# Interface edits in a minibinder designed against a Listeria grandensis DUF2247 family protein

The target was a DUF2247 family protein from Listeria grandensis.

Target sequence: MNSFDIKIQYDFAVKLVVLDWSFIHFGIKNGFFDESVAIEYAISEVEDGKVTFDKVLEISFLLKGESVFPFIEELASSECVHEDELKEKLLFIIMQWLFDTRQEFEDPLGMVEEIYADFDYPEKIATIVRYMPGSEGETGFGEDNLELRWIEYLAEACVEYGREK

Starting binder sequence (85 residues): DEEIEELEEEIKLLIRKIKLVPKLIKQVEEELAEAEEDDDDDDEEEKIILRQFLSFLKKAYPKVKGALPDKKFELPIKRFKKKNQ

This is the structural model for those sequences.
């Protein structure tokens, strides 16, 4: 699911969406988050005054190189979140990250094509994939139209998954 | 430099953990004292959990302090700061 080995930093994710254990676990399992994201999230939870002797506390005191997996699976399983929602939320973060950093890459639209395939061809970004015959033929306007569609997708996804509200 | 940024983030997380431990120990000791004072029968399981919590914190503190770089290692943070001046 991660052909480019994209790693999203905690600070980027936490500013963009509301984090929970099922989402962090999903991101780690699919290779988009390092395990340190779980550790940073746990530290933040303990700092906010949720002080009990639980798996969150144990994660918060793990050092770099220690595995979060003995602790995080139970935390994630106690949250009732559909995998489709987790996948769409992750797609939003990845697409926003790529948009913000697109000038650092030779072919960011080509990376969108691989993300499209990696996420099992999500309909919501199909109009951003430049070599899709129906989408390109219908628009007729090249890469400028694709970037506008990218911006539109991000705005819509931000309304649904964005942290602010 | 990327290696410097990764080290700064590790140190930042360690410092946050180190600041937490004294606050948590104080809170647990207060809760344990209250449980021992008010009701000795109904809260025995809670007291056991609080003692385990305290034991965990007392082990965690030297673990996270020991992971903090010594004075020799603080040099990368100071070098980065000086280059920006």
């Amino acid at each position: 699911m991660n052909s480019f080995d994209i790693k999203i930093q905690y600070d980027f994710a936490v500013k963009l969406v509301v984090l929970d254990w099922s989402f962090i676990h999903f991101g780690i399992k699919n290779g988009f988050f390092d395990e340190s994201v779980a550790i940073e999230y746990a530290i933040s939870e303990v700092e906010d005054g949720k002080v009990t002797f639980d798996k969150v506390l144990e994660i918060s005191f793990l050092l770099k190189g220690e595995s979060v997996f003995p602790f995080i699976e139970e935390l994630a399983s106690s949250e009732c979140v559909h995998e489709d929602e987790l996948k769409e939320k992750l797609l939003f973060i990845i697409m926003q990250w790529l948009f913000d950093t697109r000038q650092e890459f030779e072919d960011p639209l080509g990376m969108v094509e691989e993300i499209y395939a990696d996420f099992d061809y999500p309909e919501k970004i199909a109009t951003i994939v430049r070599y899709m015959p129906g989408s390109e033929g219908e628009t007729g306007f090249g890469e400028d139209n694709l970037e506008l569609r990218w911006i539109e997708y991000l705005a819509e996804a931000c309304v649904e998954y964005g942290r602010e509200k | 430099d990327e290696e410097i940024e990764e080290l700064e983030e590790e140190i930042k997380l360690l410092i946050r953990k180190i600041k937490l431990v004294p606050k948590l120990i104080k809170q647990v000791e207060e809760e344990l004292a209250e449980a021992e004072e008010d009701d000795d029968d109904d809260d025995e399981e809670e007291k056991i959990i609080l003692r385990q919590f305290l034991s965990f914190l007392k082990k965690a503190y030297p673990k996270v302090k020991g992971a903090l770089p010594d004075k020799k290692f603080e040099l990368p943070i100071k070098r980065f700061k000086k280059k920006n001046q």

All structures and binding outcomes described here were computed, not measured.

## Binder helix 1 and the adjoining face of helix 2

With R to K at position 16, K to L at 17, L to I at 20 and Q to K at 27, the binder was expected to bind far less tightly than the parent sequence. In the parent, binder R16 formed a salt bridge with target E47, K17 hydrogen-bonded to the backbone of target L62, L20 lay against target V46 and E47, and Q27 touched target V51. The variant could not be placed reliably, and no single edit could be blamed.

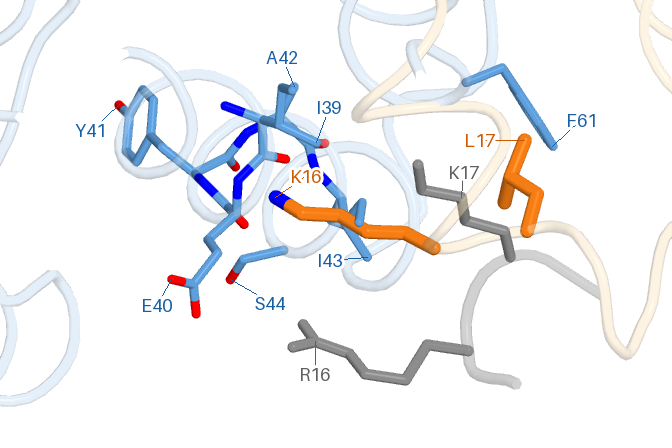
Binder edits K to L at 17 and R to K at 16, laid onto the parent pose near target E40, I43 and F61, with old side chains gray, new ones orange and target residues blue. The close-ups each come from a single predicted structure, whose polar contacts are dashed; the discussion ignores those that don't recur across predictions.

Predicted binding by the variant with K to F at position 17, V to I at 21, F to G at 53 and A to M at 67 trailed far behind that of the parent sequence. Its binding mode was uncertain. Glycine removed a helix 2 ring that had rested on target V51, T52, F53 and L57, and position 17 again lost its polar tip; either may have contributed.

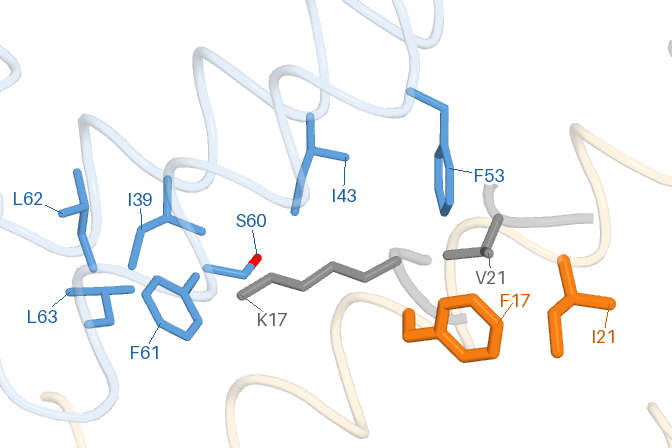
K to F at 17 and V to I at 21, near target I43, S60 and F61.

Introduced together, L to F at position 20, F to W at 53, F to M at 56 and A to M at 67 produced a large loss in modelled binding. Binder F20 reached additional residues, target I43 and F61, but W53 and M56 both left target F53. Binder L24 also lost target V51 and F61, suggesting that the altered side chains unsettled neighbouring hydrophobic packing.

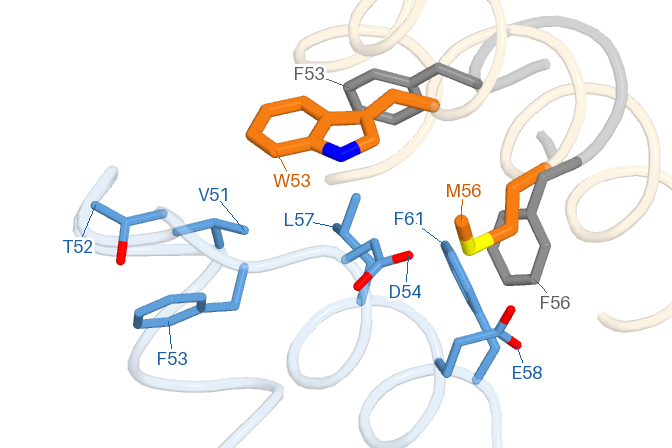
F to W at 53 and F to M at 56, near target V51, F53, L57 and E58.

Checked in silico, K to M at position 17 alone looked like a severe downgrade. Binder K17 had lain along target I43, S60 and F61 while bonding to the L62 backbone. Methionine offered similar length without a hydrogen-bond donor, and no dependable complex emerged, pointing to a need for the polar end.

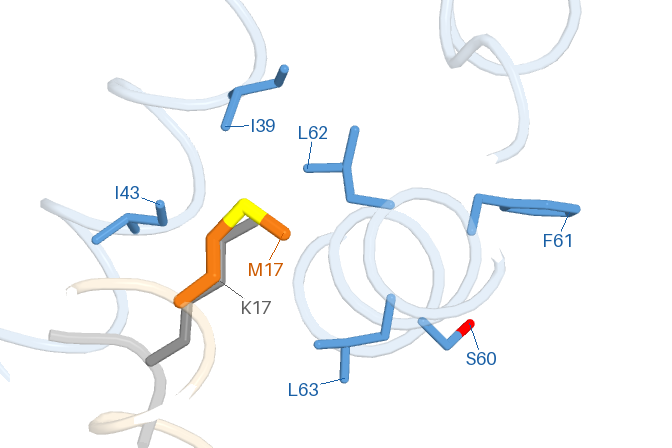
K to M at 17, near target I43, S60, F61 and L62.

For R to K at position 16 alone, affinity was estimated to be lower than that of the parent sequence. Arginine had rested on target I43 and paired with target E47, whereas lysine made no persistent contact. The charge was conserved, so arginine's reach and broader head probably mattered in this background.

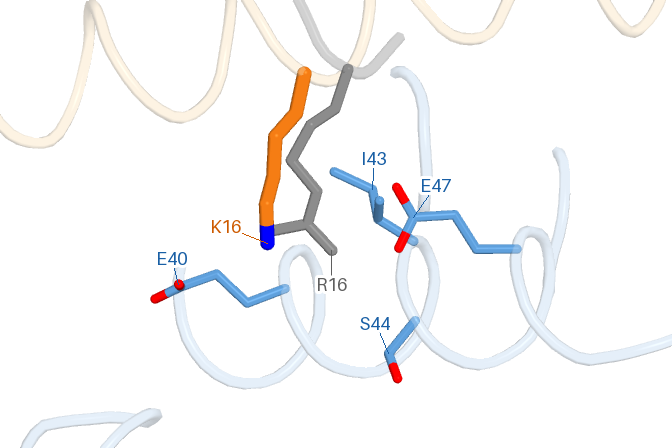
R to K at 16, near target E40, I43 and E47.

Once V replaced K at position 17, the binder was predicted to grip the target far more loosely. No convincing pose was found. Short, branched and nonpolar, valine could not reproduce lysine's hydrogen bond to the target backbone.

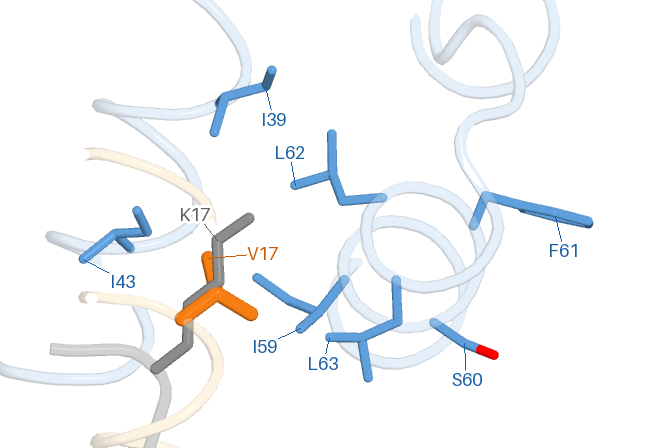
K to V at 17, near target I43, S60, F61 and L62.

With E to T at position 10, L to M at 13, F to W at 53 and F to Y at 56, much weaker binding was expected. Binder T10 only grazed target K64, M13 traded target I43 for I39, and Y56 lost target F53 and L57. New interactions, including a hydrogen bond from binder W53 to the target F53 backbone and a salt bridge from binder E6 to target K64, apparently did not compensate. As in the earlier tryptophan variant, binder L24 left target V51 and binder Q52 left target F53.

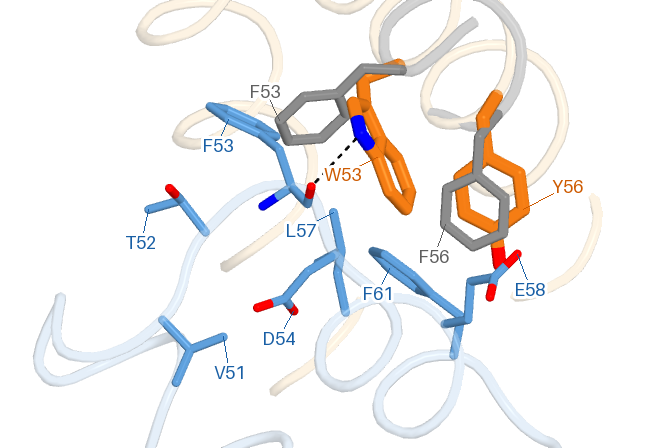
F to W at 53 and F to Y at 56, near target F53, D54, L57 and E58.

Computed binding by the variant with K to A at position 17 fell well short of that of the parent sequence. The model settled on no clear pose. Alanine could supply neither lysine's packing nor its hydrogen bond, and its small size argued against crowding as the common problem here.

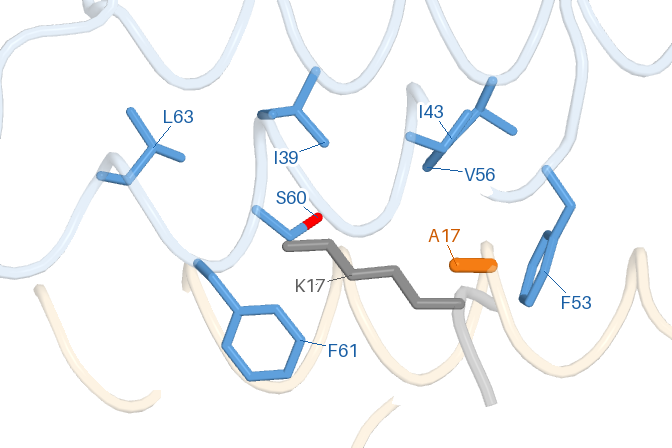
K to A at 17, near target I43, S60 and F61.

Introduced into the parent sequence, E to Q at position 10, L to E at 13, L to R at 20 and A to I at 60 produced a large predicted loss in binding. The complex was poorly defined. Charges replaced leucines that had covered target I43 and V46, and a bulkier residue replaced the alanine against target F61; these plausible costs could not be separated.

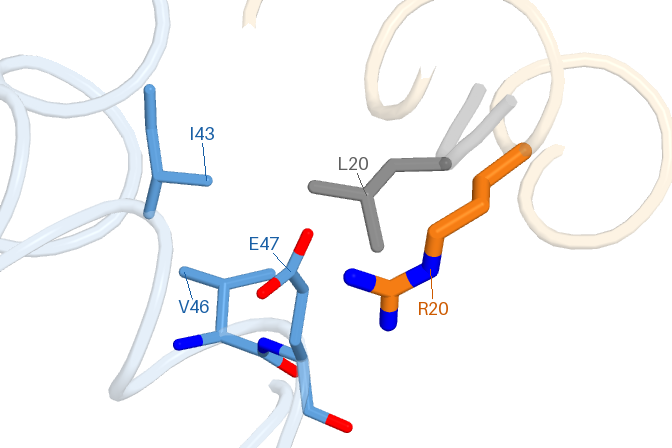
L to R at 20, laid onto the parent pose beside target I43, V46 and E47.

Checked in silico, K to Q at position 17 looked like an upgrade. Glutamine retained the packing on target I43 and F61 and the hydrogen bond to the L62 backbone, and added a bond to the S60 backbone. Binder L13 also reached target I39, L20 reached target F61, and K63 bonded to the F61 backbone. An amide can both donate and accept hydrogen bonds, which probably suited this exposed target backbone better than lysine or any nonpolar replacement. This variant became the parent sequence.

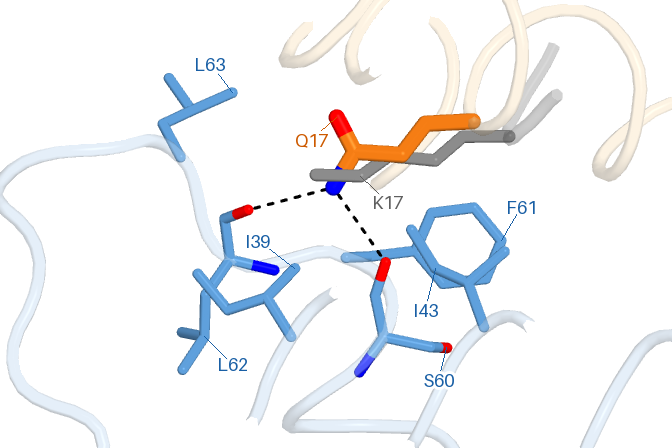
K to Q at 17, near target I43, S60, F61 and L62.

## Binder helix 2 and the hydrophobic patch around target F53 and F61

The affinity of the variant with R to K at position 16, V to A at 21, I to Y at 49 and F to L at 53 was estimated to exceed that of the parent sequence. Binder Y49 packed against target F53 and hydrogen-bonded to its backbone, where isoleucine had made no lasting contact. Binder L53 kept target V51 and F53 but gave up T52 and L57, and the latter was now met by the binder's own L57. Binder A21 still touched target F61, while K16 paired with target E40 instead of E47. Target I43 lost binder L13 and Q17 but gained L20. No edit could be credited individually, and K16 alone had earlier been unfavorable. All four were carried forward in the new parent sequence.

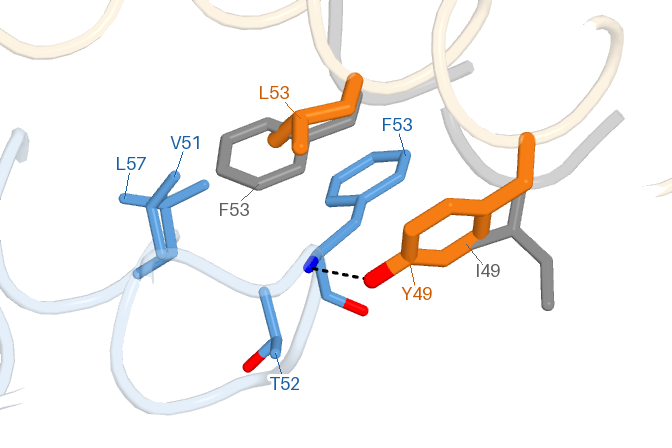
F to L at 53 and I to Y at 49, near target V51, T52, F53 and L57.

Once K was changed to E at position 65, the binder was predicted to hold the target about as tightly as the parent sequence did. Neither residue engaged the target consistently, which probably explained the tolerance of a charge reversal. The edit was not retained.

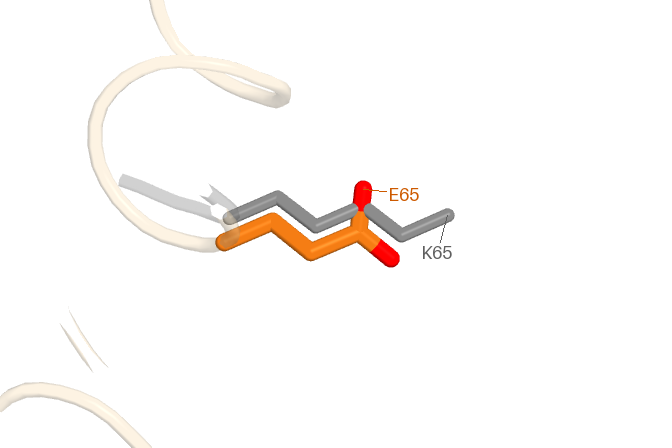
K to E at 65, with no target residue close enough to be drawn.

With K to V at position 16, A to G at 21, L to K at 24 and K to Y at 63, the binder was expected to bind far less tightly. No reliable pose resulted. The edits removed the lysines that paired with target E40 and E66, put flexible glycine into a helix, and placed a charge where leucine had met target V46, V51 and F61. Any of these could have been costly.

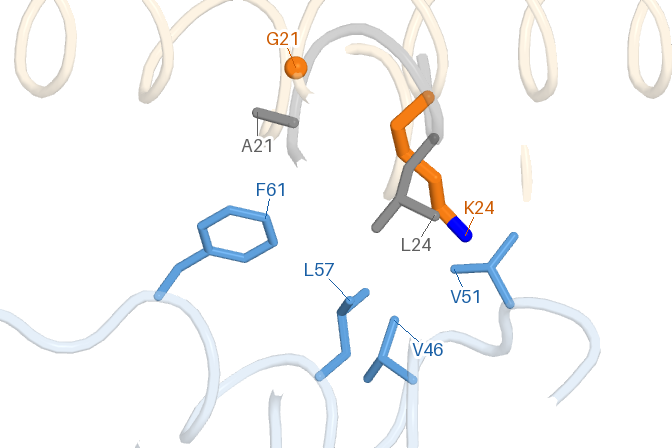
L to K at 24 and A to G at 21, laid onto the parent pose near target V46, V51 and F61.

Modelled binding by the variant with L to Y at position 53 trailed that of the parent sequence, and leucine stayed. Tyrosine kept target V51 and F53 and added T52 and L57, so the contacts alone did not explain the loss. A compact aliphatic side chain may have fitted better among the surrounding binder residues.

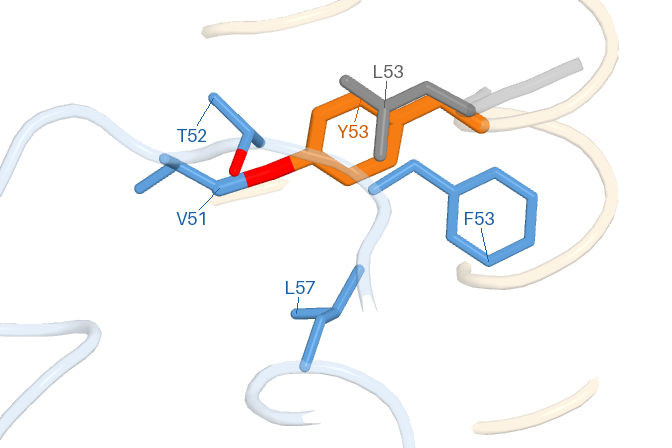
L to Y at 53, near target V51, T52, F53 and L57.

## The interface rim and the helix 2 face

Introduced into the parent sequence, K to H at position 63 produced essentially no net change in predicted binding. Histidine still lay against target L63 and replaced the salt bridge to target E66 with a hydrogen bond, but lost the bond to the F61 backbone. New packing of binder V64 on target F61 and L63 may have balanced this. Lysine was kept.

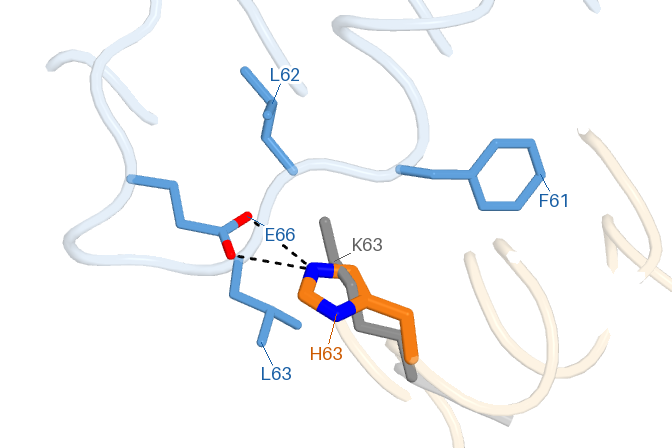
K to H at 63, near target F61, L63 and E66.

Checked in silico, E to H at position 9 looked like a wash and was not adopted. Histidine hydrogen-bonded to target E40, whereas glutamate had no stable partner. Such a peripheral bond probably gained little over hydrogen bonding with water.

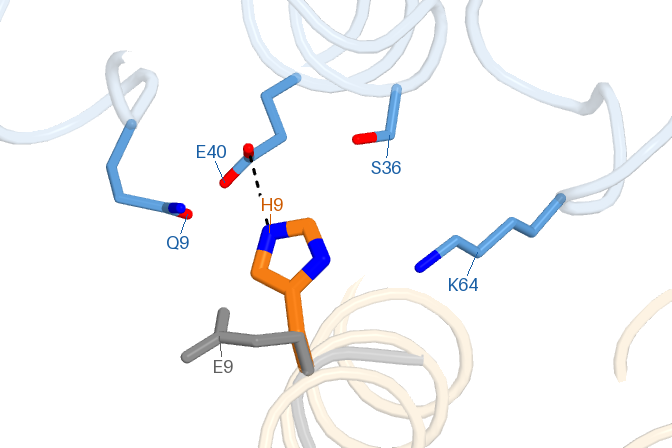
E to H at 9, near target S36, E40 and K64.

With F to Y at position 56, L to V at 57, K to A at 63 and K to E at 78, estimated affinity was lower than that of the parent sequence. Binder Y56 retained target F53, L57 and E58, and position 78 remained out of contact. Binder V57 kept target F61 but lost target L57, while A63 gave up lysine's salt bridge and backbone bond and scarcely reached target L63. The two shortened side chains were the likelier causes, although neither was tested alone.

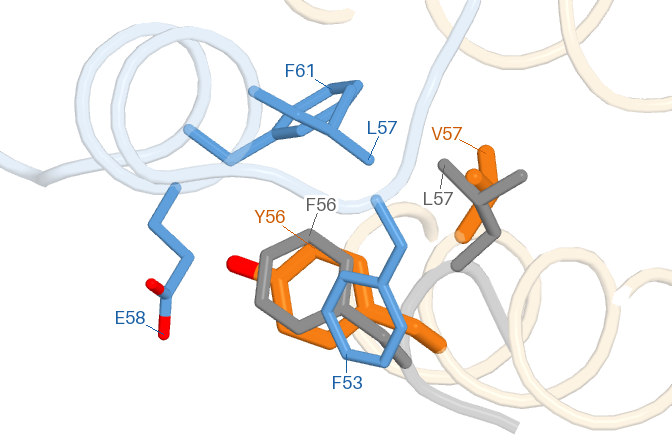
F to Y at 56 and L to V at 57, near target F53, L57, E58 and F61.

Once V replaced E at position 10, the predicted grip was about as tight as that of the parent sequence. Both residues packed against target K64, suggesting that this contact did not require a negative charge. Binder E9 gained a hydrogen bond to target Q9 and binder Q17 regained target I43, without evident benefit. The edit was not carried forward.

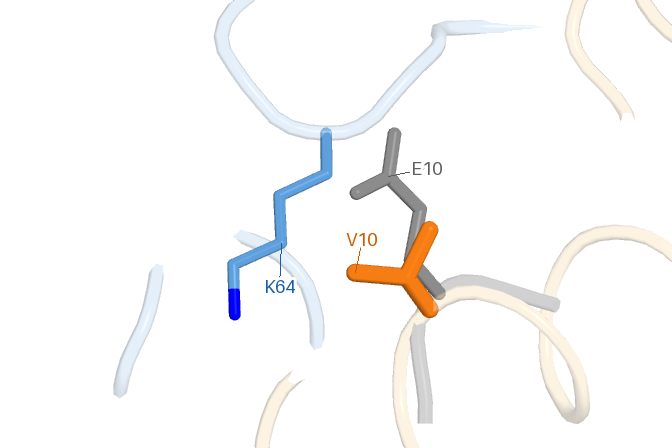
E to V at 10, beside target K64.

## The resulting interface

The best design overall carried R to K at position 16, K to Q at 17, V to A at 21, I to Y at 49 and F to L at 53. It was predicted to bind far better than the starting design, with a confidently modelled interface.

Final binder sequence: DEEIEELEEEIKLLIKQIKLAPKLIKQVEEELAEAEEDDDDDDEEEKIYLRQLLSFLKKAYPKVKGALPDKKFELPIKRFKKKNQ

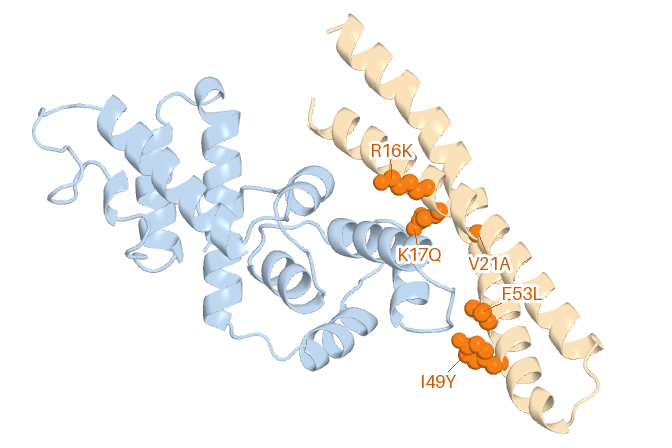
The whole final complex, with the target pale blue, the binder pale orange and side chains that differ from the start as orange spheres.

The predictions favored a polar side chain at binder position 17, preferably glutamine, able to bond with the target backbone at S60 and L62. Every variant with a nonpolar residue there lost a credible pose. Around it, the favored design covered target I43, V46, V51, F53, L57 and F61 with hydrophobic residues: leucine at binder positions 20, 24, 53 and 57, phenylalanine at 56, alanine at 21 and 60, and a tyrosine at 49 that also bonded to the target backbone. Most of these preferences rested on grouped edits, although leucine was directly preferred to tyrosine at 53.

At the rim, the models supported a basic residue at binder position 16 paired with target E40 or E47, and a polar partner for target E66 at position 63, either lysine or histidine. Positions 9, 10 and 65 tolerated the single edits tried. The predictions argued against removing the hydrogen-bond donor at 17 and, less directly, against charges at 20 or 24 and tryptophan or glycine at 53.